# Mutating a minibinder against a Rhynchospora MATH domain

The surface this minibinder covers is the exposed edge of a β-sheet, with aromatic side chains alongside it and loops rich in lysine and arginine around it. It belongs to a MATH domain-containing protein from Rhynchospora. All structures and binding effects here are computed, and none has been checked by experiment.

The target sequence: MGANSNMKSKKKNNVWESFLRHFRSPAEPSSAEENVTSSAITVEEVTGSHVFNIDRYSVQKLNAKGRFLQSATFNVGGYDWHLMYYPNGDTRARNCCASIYLKCNAAHKVAAQWTYTVLNQKGTQLWKSCKSNIYTFNNTKCNSWGYSNFLNKWVFESGVRKDDCLVIKCTVTIVKESVQKCVL

The 92-residue starting binder: MTKKEKLLELAKKALKVVEEIAKKTGQDDMKMQVNYNEDEEALEINISTEVEIEDDDMYELLDKIAKIYEDEGYFVLEGYNSGKKQLALQIR

Modelled complex:
């Protein structure tokens, strides 16, 4: 049996609260009331979307394998992101596939989950990914995630032919863990 | 057999591929985890290592696992992070 089937788990609990409890002395004067404090781990989600319009798609399809189009930078959860779309796939994609990568421009560790929706210019959904698992974009060389084999290029071509525009919507949800210190 | 049961059964074959590549590369810390998303009716397979996976080995992993599912008619996205220590397949 592999790992748990759905471990979209909350981030780390605050172990120092447990540590502090171990230092309470049983010799404390019995006449004094203890002040009890508590802490809670909460999980917060911040969601944002970016719409990357690729005009003149018939021209963009002439790009060589390994060439990409870069979206504008967008902000979700206080972090800067951008998309890199390869109309003919990255250098290692199957020849029939496009590739797409999500990059976090910040040098901090970020836990995020994404969904891609491919649309025509009229907003008709041509294709949608499932929501990803939660992945970390960290502050080393691991600041992007992508699908090398994203879509067979023929999946959406008839749907974009009239307007010659491919629209890629990326929805990013940032998963933040916070510690709330509460006084009872 | 339900879709979920079929996807998970095929994951046993995917695990064999991971074990084969882990042995070949000497990466005995290579791990496979599976998560089935009930709302999406999709399986996500994650493969992680502590050491960067060489490109050819990474693509062999992704291609062999994707073929297991594509041969059964499923749609597969294949991806990885820039550090090449984490791979993902999304299957539906």
């Amino acid at each position: 049996m592999g790992a748990n089937s759905n471990m979209k788990s909350k981030k780390k609990n605050n172990v120092w609260e447990s540590f502090l409890r171990h230092f309470r002395s049983p010799a404390e004067p019995s006449s004094a009331e203890e002040n009890v404090t508590s802490s809670a781990i909460t999980v917060e989600e911040v969601t944002g979307s970016h719409v990357f319009n690729i005009d003149r798609y018939s021209v963009q399809k002439l790009n060589a394998k390994g060439r990409f189009l870069q979206s504008a930078t967008f902000n979700v959860g206080g972090y800067d992101w951008h998309l890199m779309y390869y109309p003919n796939g990255d250098t290692r994609a199957r020849n029939c596939c496009a590739s797409i990568y999500l990059k976090c421009n910040a040098a901090h560790k970020v836990a995020a989950q994404w969904t891609y929706t491919v649309l025509n210019q009229k907003g008709t959904q041509l294709w949608k990914s499932c929501k990803s698992n939660i992945y970390t974009f960290n502050n080393t060389k691991c600041n992007s995630w992508g699908y090398s084999n994203f879509l067979n290029k023929w999946v959406f071509e008839s749907g974009v032919r009239k307007d010659d525009c491919l629209v890629i919507k990326c929805t990013v949800t940032i998963v933040k863990e916070s510690v709330q210190k509460c006084v009872l | 057999m339900t879709k979920k049961e079929k996807l998970l059964e095929l994951a046993k074959k995917a695990l064999k591929v991971v074990e084969e590549i882990a042995k070949k590369t000497g990466q005995d810390d290579m791990k496979m985890q599976v998560n089935y998303n009930e709302d999406e009716e999709a399986l996500e397979i994650n493969i992680s290592t502590e050491v960067e996976i060489e490109d050819d080995d990474m693509y062999e992993l992704l291609d062999k696992i994707a073929k297991i599912y594509e041969d059964e008619g499923y749609f597969v996205l294949e991806g990885y992070n820039s550090g090449k220590k984490q791979l993902a397949l999304q299957i539906r």

Each variant is built from the current lead, the best design so far, and compared with it.

## N81→I

Binder N81, in strand 3, rests against target W145. What happens to affinity when it becomes isoleucine?

Predicted affinity falls sharply, and the binder finds no reliable placement. A greasy side chain might seem a natural partner for tryptophan, and the contacts do not explain the loss. The starting design remains the current lead.

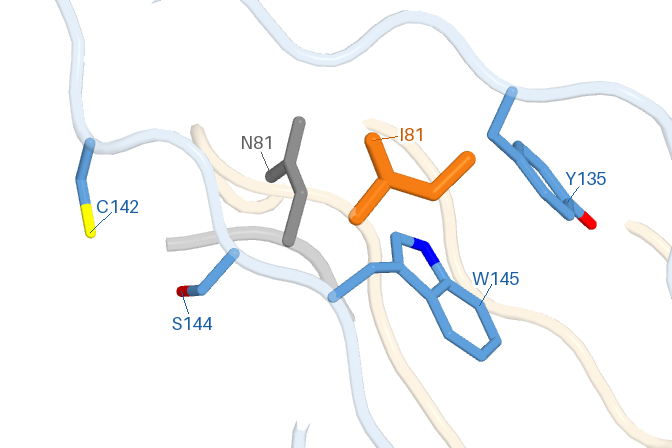
N81→I near target Y135, C142, S144 and W145, with the old side chain gray, the new one orange and target residues blue. Throughout, dashed lines are the polar contacts of just the one model drawn; only those that persist from model to model count as bonds in the text.

## E70→W

Binder E70, in helix 2, forms a salt bridge with target R94. Does tryptophan here damage the interface?

No, it is predicted to benefit binding. W70 makes no consistent target contact in this model, so the reason is unclear. This variant becomes the current lead.

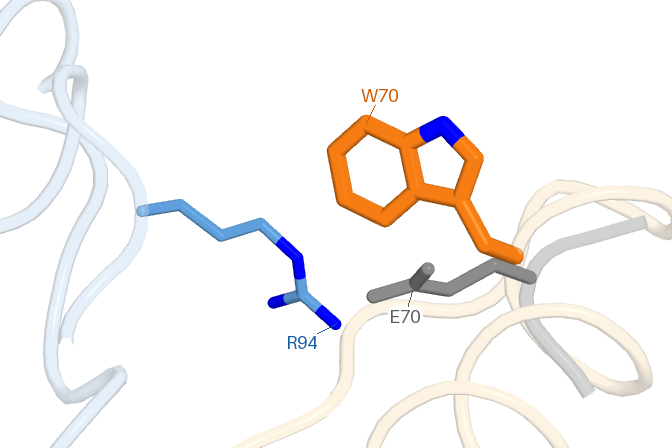
E70→W beside target R94.

## W70→E, E78→M and R92→Q

Binder W70 has no regular partner. In strand 3, E78 forms a salt bridge with target R94 and hydrogen bonds with target S148 and N149. The binder's R92, in strand 4, bonds to the target's K128 backbone and lies against its S129 and C130. Is binding enhanced by changing all three?

No, predicted binding is diminished, and the variant is dropped. E70 regains its salt bridge, M78 only leans on R94, and Q92 loses touch with S129. Any of the mutations could contribute.

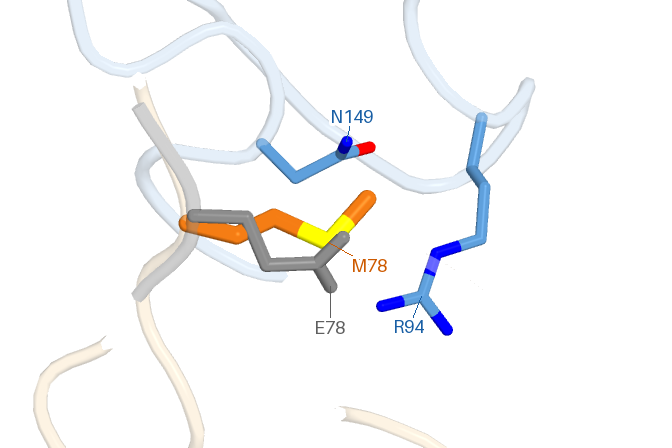
E78→M with target R94 and N149.

## E78→M

Now only binder E78, the charged partner of target R94, changes. Would methionine alone make binding worse or better?

Much worse, by prediction. The backbone bonds to target S148 and N149 survive, but the salt bridge and the side-chain hydrogen bond to N149 go, suggesting that the carboxylate matters. The restored E70 may have cushioned this loss in the previous variant, though R92→Q was present too.

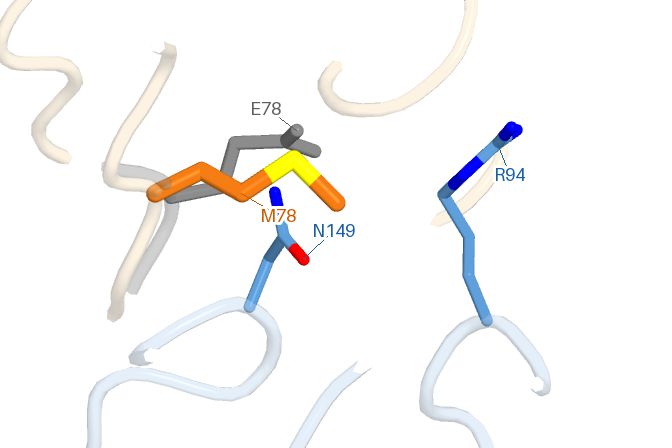
The single mutation E78→M with target R94 and N149.

## N46→S

Binder N46, in strand 2, hydrogen bonds to target N133 and Y135 and presses against the tyrosine. Does serine favor binding or disfavor it?

The prediction favors it, and N46→S joins E70→W in the current lead. Serine bonds to the same partners without pressing on Y135, so a smaller polar group may fit more comfortably.

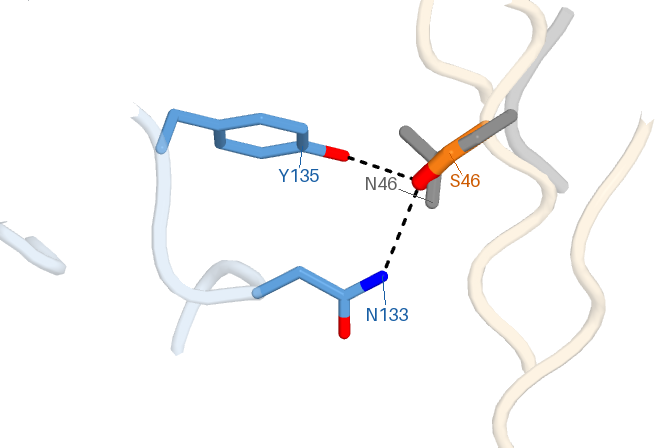
N46→S beside target N133 and Y135.

## L77→A, L89→V and Q90→P

Binder loop residue L77 nestles against target W127, Y147 and F150. In the binder's strand 4, L89 has no lasting target contact, while Q90 touches target C130 and bonds to its backbone. Would you expect these mutations to loosen the hold?

No, the modeled hold tightens, and all three enter the current lead. A77 keeps contact with F150, P90 settles against Y147, and V89 stays off the target. Binder S82 also gains a hydrogen bond to target N143. Proline may cover aromatic surface that leucine vacates, but no single mutation can take the credit.

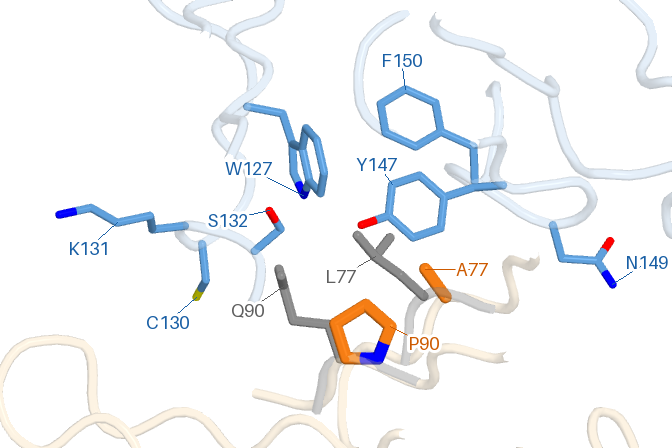
L77→A and Q90→P among target residues including W127, C130, Y147 and F150.

## E78→Y, Y80→R and S82→A

This stretch of binder strand 3 and the following loop pairs with the target's sheet edge. Its side chains also reach the target: E78 to R94 and N149, Y80 to Y101, and S82 to K141, N143 and S144. What happens to affinity when all three change?

Computed affinity drops steeply. Backbone pairing persists, but the side-chain hydrogen bonds and E78's salt bridge vanish. Pairing alone seems insufficient, and the current lead stands.

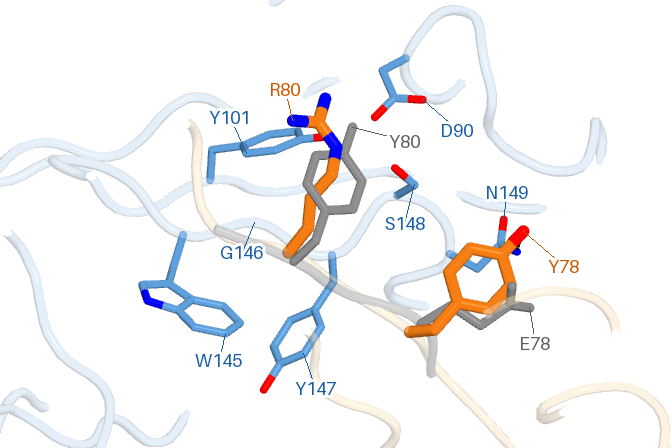
E78→Y and Y80→R near target D90, Y101 and the stretch from W145 to N149.

## G83→S

Binder G83, in a loop, shares a backbone hydrogen bond with target K141. Does serine harm the interface?

No, binding is predicted to hold. The bond remains, probably because it does not rely on a side chain. With no clear gain, the current lead keeps glycine.

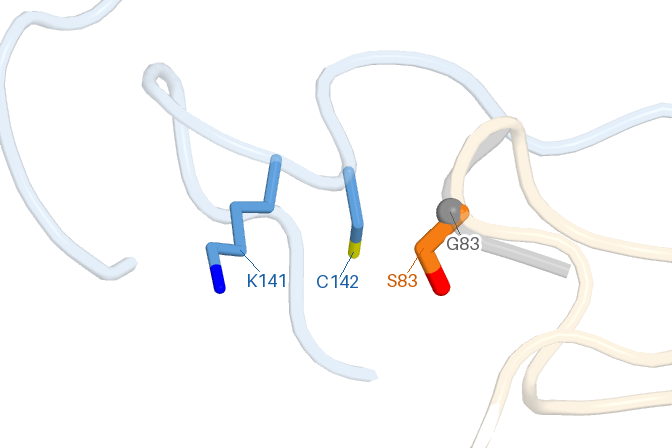
G83→S beside target K141 and C142.

## N81→I in the current lead

Binder N81 still sits against target W145, now in a binder altered elsewhere. Is binding enhanced by isoleucine in this setting?

No, it is predicted to be greatly diminished, again without a dependable binding arrangement. Perhaps the branched side chain does not fit so near the paired strands, but no contacts are available to confirm that.

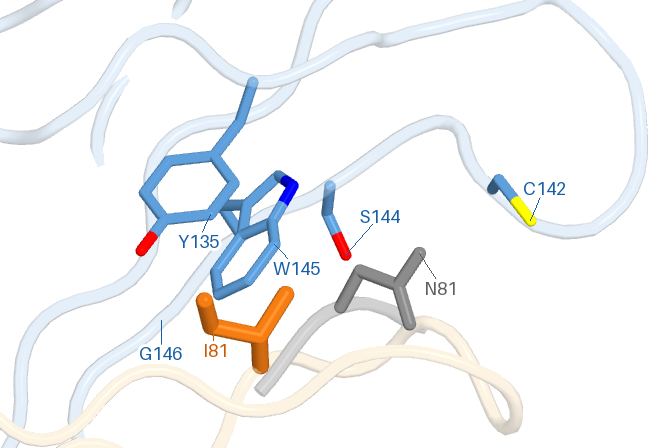
N81→I overlaid on the current lead's pose, near target Y135, C142, S144, W145 and G146.

## F75→L, L87→K and R92→T

Binder loop residue F75 grazes target W127, and L87 in strand 4 brushes target Y135 and W145. Binder R92 lies along target K128 to C130. Would these replacements make binding worse or better?

Far worse in the model, which cannot place the binder with confidence. Adding charge at a hydrophobic position or shortening R92 might be responsible, but the effects cannot be separated.

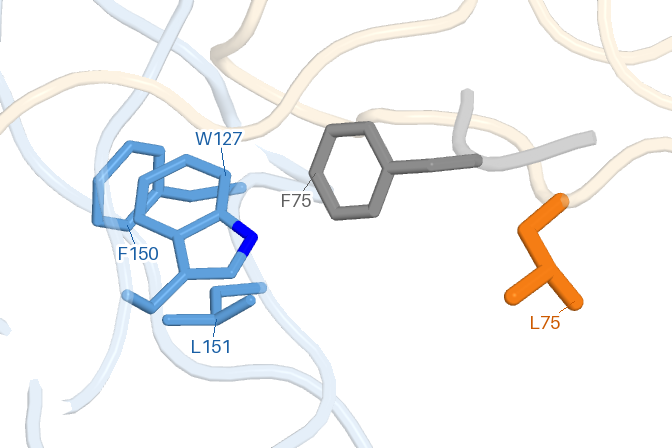
F75→L overlaid on the current lead's pose, near target W127, F150 and L151.

## E44→D

Binder E44, in strand 2, lies across target S132, N133 and Y135, hydrogen bonding to Y135 and the N133 backbone. Does the shorter acid favor binding or disfavor it?

It disfavors predicted binding. D44 still bonds to N133 and Y135 but misses the N133 backbone and no longer rests on S132 or Y135. Since the charge is unchanged, reach is the likely issue.

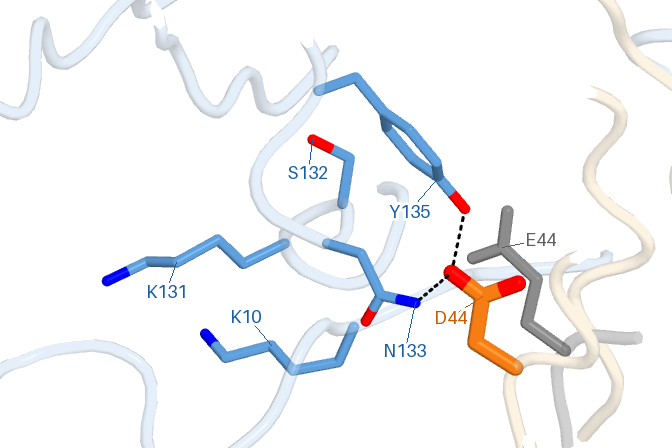
E44→D with target K10, K131, S132, N133 and Y135.

## Q86→I

Binder Q86, in strand 4, leans on target W145. Would you expect isoleucine to loosen the hold?

Yes, the computed hold loosens considerably. I86 touches target Y135 as well as W145, but binder S82 and G83 lose their bonds to the target's K141 backbone. The extra packing may come at the cost of displacing that binder loop.

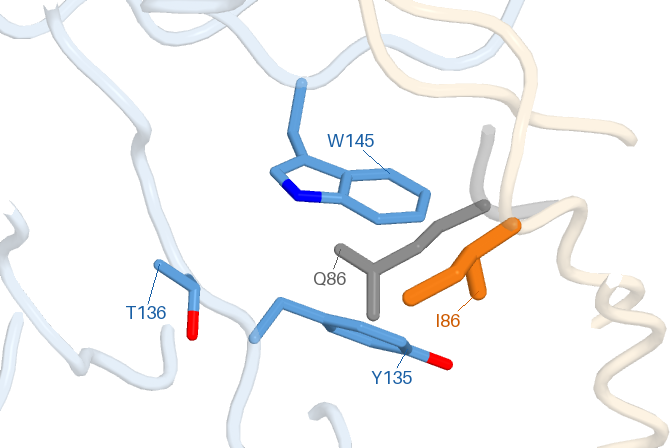
Q86→I near target Y135, T136 and W145.

## A42→L, V76→I and R92→L

Binder A42, in strand 2, meets target C130, while binder R92 spans target K128 to C130. Binder loop residue V76 skims target N149. What happens to affinity with these hydrophobic replacements?

Predicted affinity falls a long way, and the binder shifts position. L42 and I76 find no stable partners, while L92 touches target W127 and gives up the K128 bond. Disruption around C130 is a plausible cause, though no mutation is isolated.

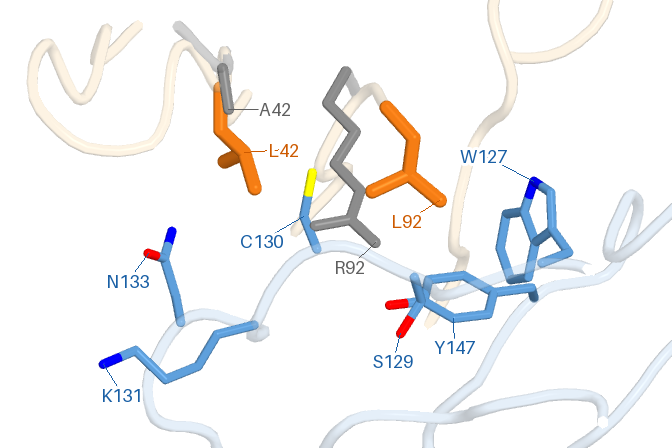
R92→L and A42→L near target W127, S129, C130 and K131, with the earlier binder overlaid on the variant's pose.

## E52→I, L87→V and A88→Q

Binder loop residue E52 just reaches target K141. In strand 4, A88 sits against target Y135 and W145, which L87 only brushes. Does this combination damage the interface?

Yes, modeled binding suffers badly. Q88 adds contact and a hydrogen bond with target Y147, but I52 and V87 lack consistent contacts, and binder S82 loses its bond to K141. As with Q86→I, disturbing that loop may outweigh a local gain.

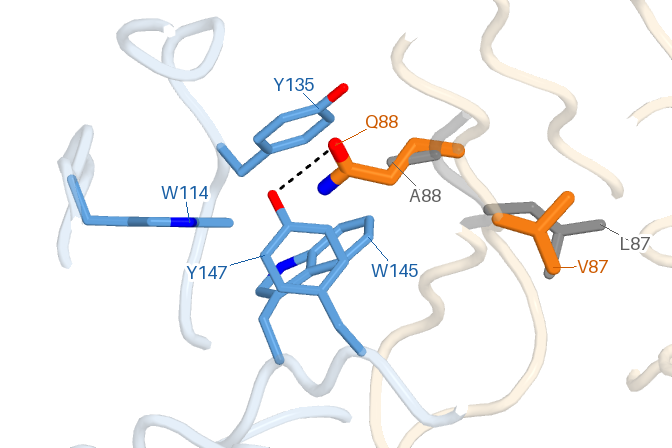
A88→Q and L87→V among target W114, Y135, W145 and Y147.

## L87→F

Binder L87 is at the fringe of target Y135 and W145. Is binding enhanced by phenylalanine?

No, predicted binding is essentially unaltered. The ring makes the same glancing contact, so its bulk probably adds little to the interface. Leucine stays.

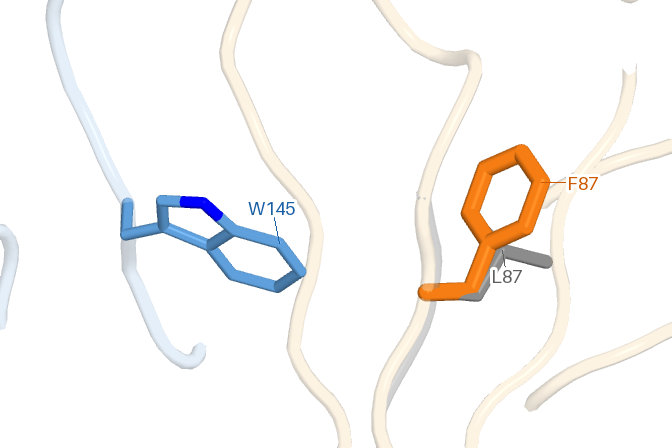
L87→F near target W145.

## E40→Q, A77→I and E78→I

Binder loop residue E40 touches target C130 and bonds to the target's K131 backbone. Binder A77 meets target F150, and E78 pairs with target R94. Would these mutations leave binding worse or better?

The prediction is much worse, with no trustworthy placement. That fits the earlier losses of E78, although the other mutations may add to the harm.

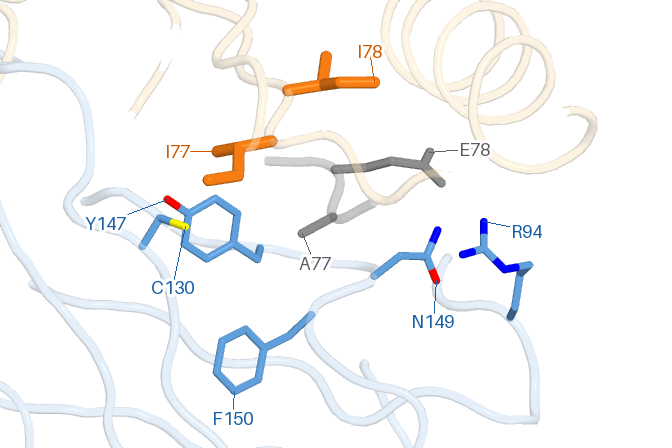
E78→I and A77→I overlaid on the current lead's pose, near target R94, C130, Y147, N149 and F150.

## A42→W, S46→V and F75→L

Binder A42 contacts target C130, S46 bonds to target N133 and Y135, and F75 lightly meets target W127. Does this set favor binding or disfavor it?

It disfavors binding in the model. W42 still touches C130, but V46 cannot make serine's hydrogen bonds and L75 loses contact. Binder E40 and E44 also lose bonds to the target backbone, so a weakened polar network may be to blame.

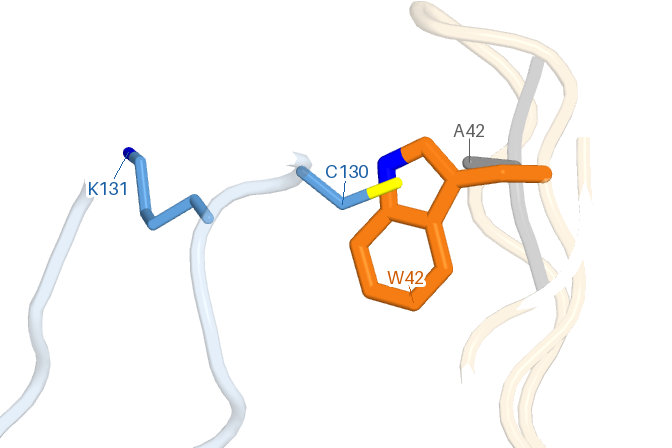
A42→W beside target C130 and K131.

## E78→K

Binder E78 offers its carboxylate to target R94 and N149. Would you expect lysine to loosen the hold?

Yes, the predicted hold loosens greatly. Backbone pairing remains, but the salt bridge and side-chain hydrogen bond disappear. Repulsion from R94 may contribute, though the methionine variant suggests that losing the acid is enough.

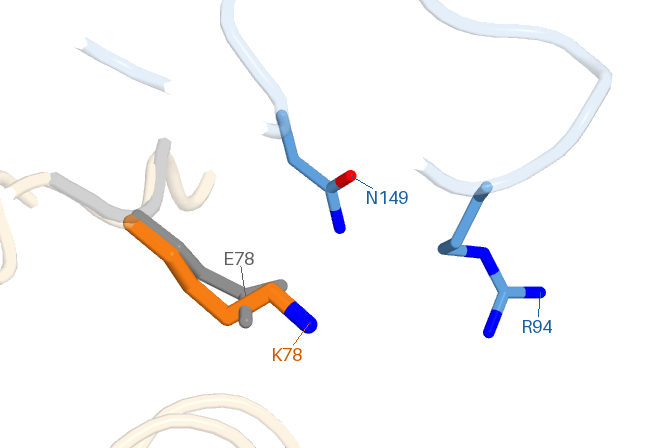
E78→K with target R94 and N149.

## What this target wants from a binder

The best design carries N46→S, E70→W, L77→A, L89→V and Q90→P. It is predicted to bind far better than the start, with a confidently modeled interface in which W70 now rests against target R94.

Its sequence: MTKKEKLLELAKKALKVVEEIAKKTGQDDMKMQVNYNEDEEALEISISTEVEIEDDDMYELLDKIAKIYWDEGYFVAEGYNSGKKQLAVPIR

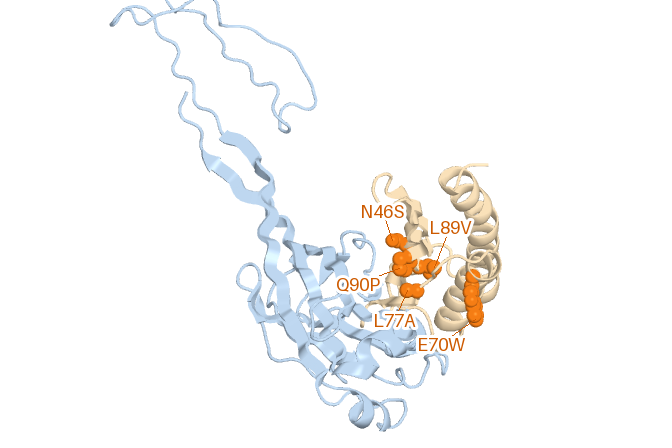
The final complex, with the target pale blue, the binder pale orange and side chains that differ from the start as orange spheres.

The predictions favor a binder strand paired with the target's S144 to N149 edge and supported by polar side chains. The clearest preferences are glutamate at binder position 78, facing target R94, and N81 and Q86 beside target W145. Binder Y80 and S82 add hydrogen bonds, though neither is tested alone.

Against target N133 and Y135, the models prefer a long acid at binder position 44 and a small hydrogen-bonding residue at 46. They also favor tryptophan at 70 and, as a group, the compact A77, V89 and P90. Keeping binder A42, A88 and R92 looks prudent, although that evidence comes from combined mutations. Position 83 tolerates serine, and 87 tolerates phenylalanine.

The predictions argue against removing the acid at 78, shortening it at 44, putting isoleucine at 81 or 86, or adding bulk that costs the binder its hydrogen bonds to target K141.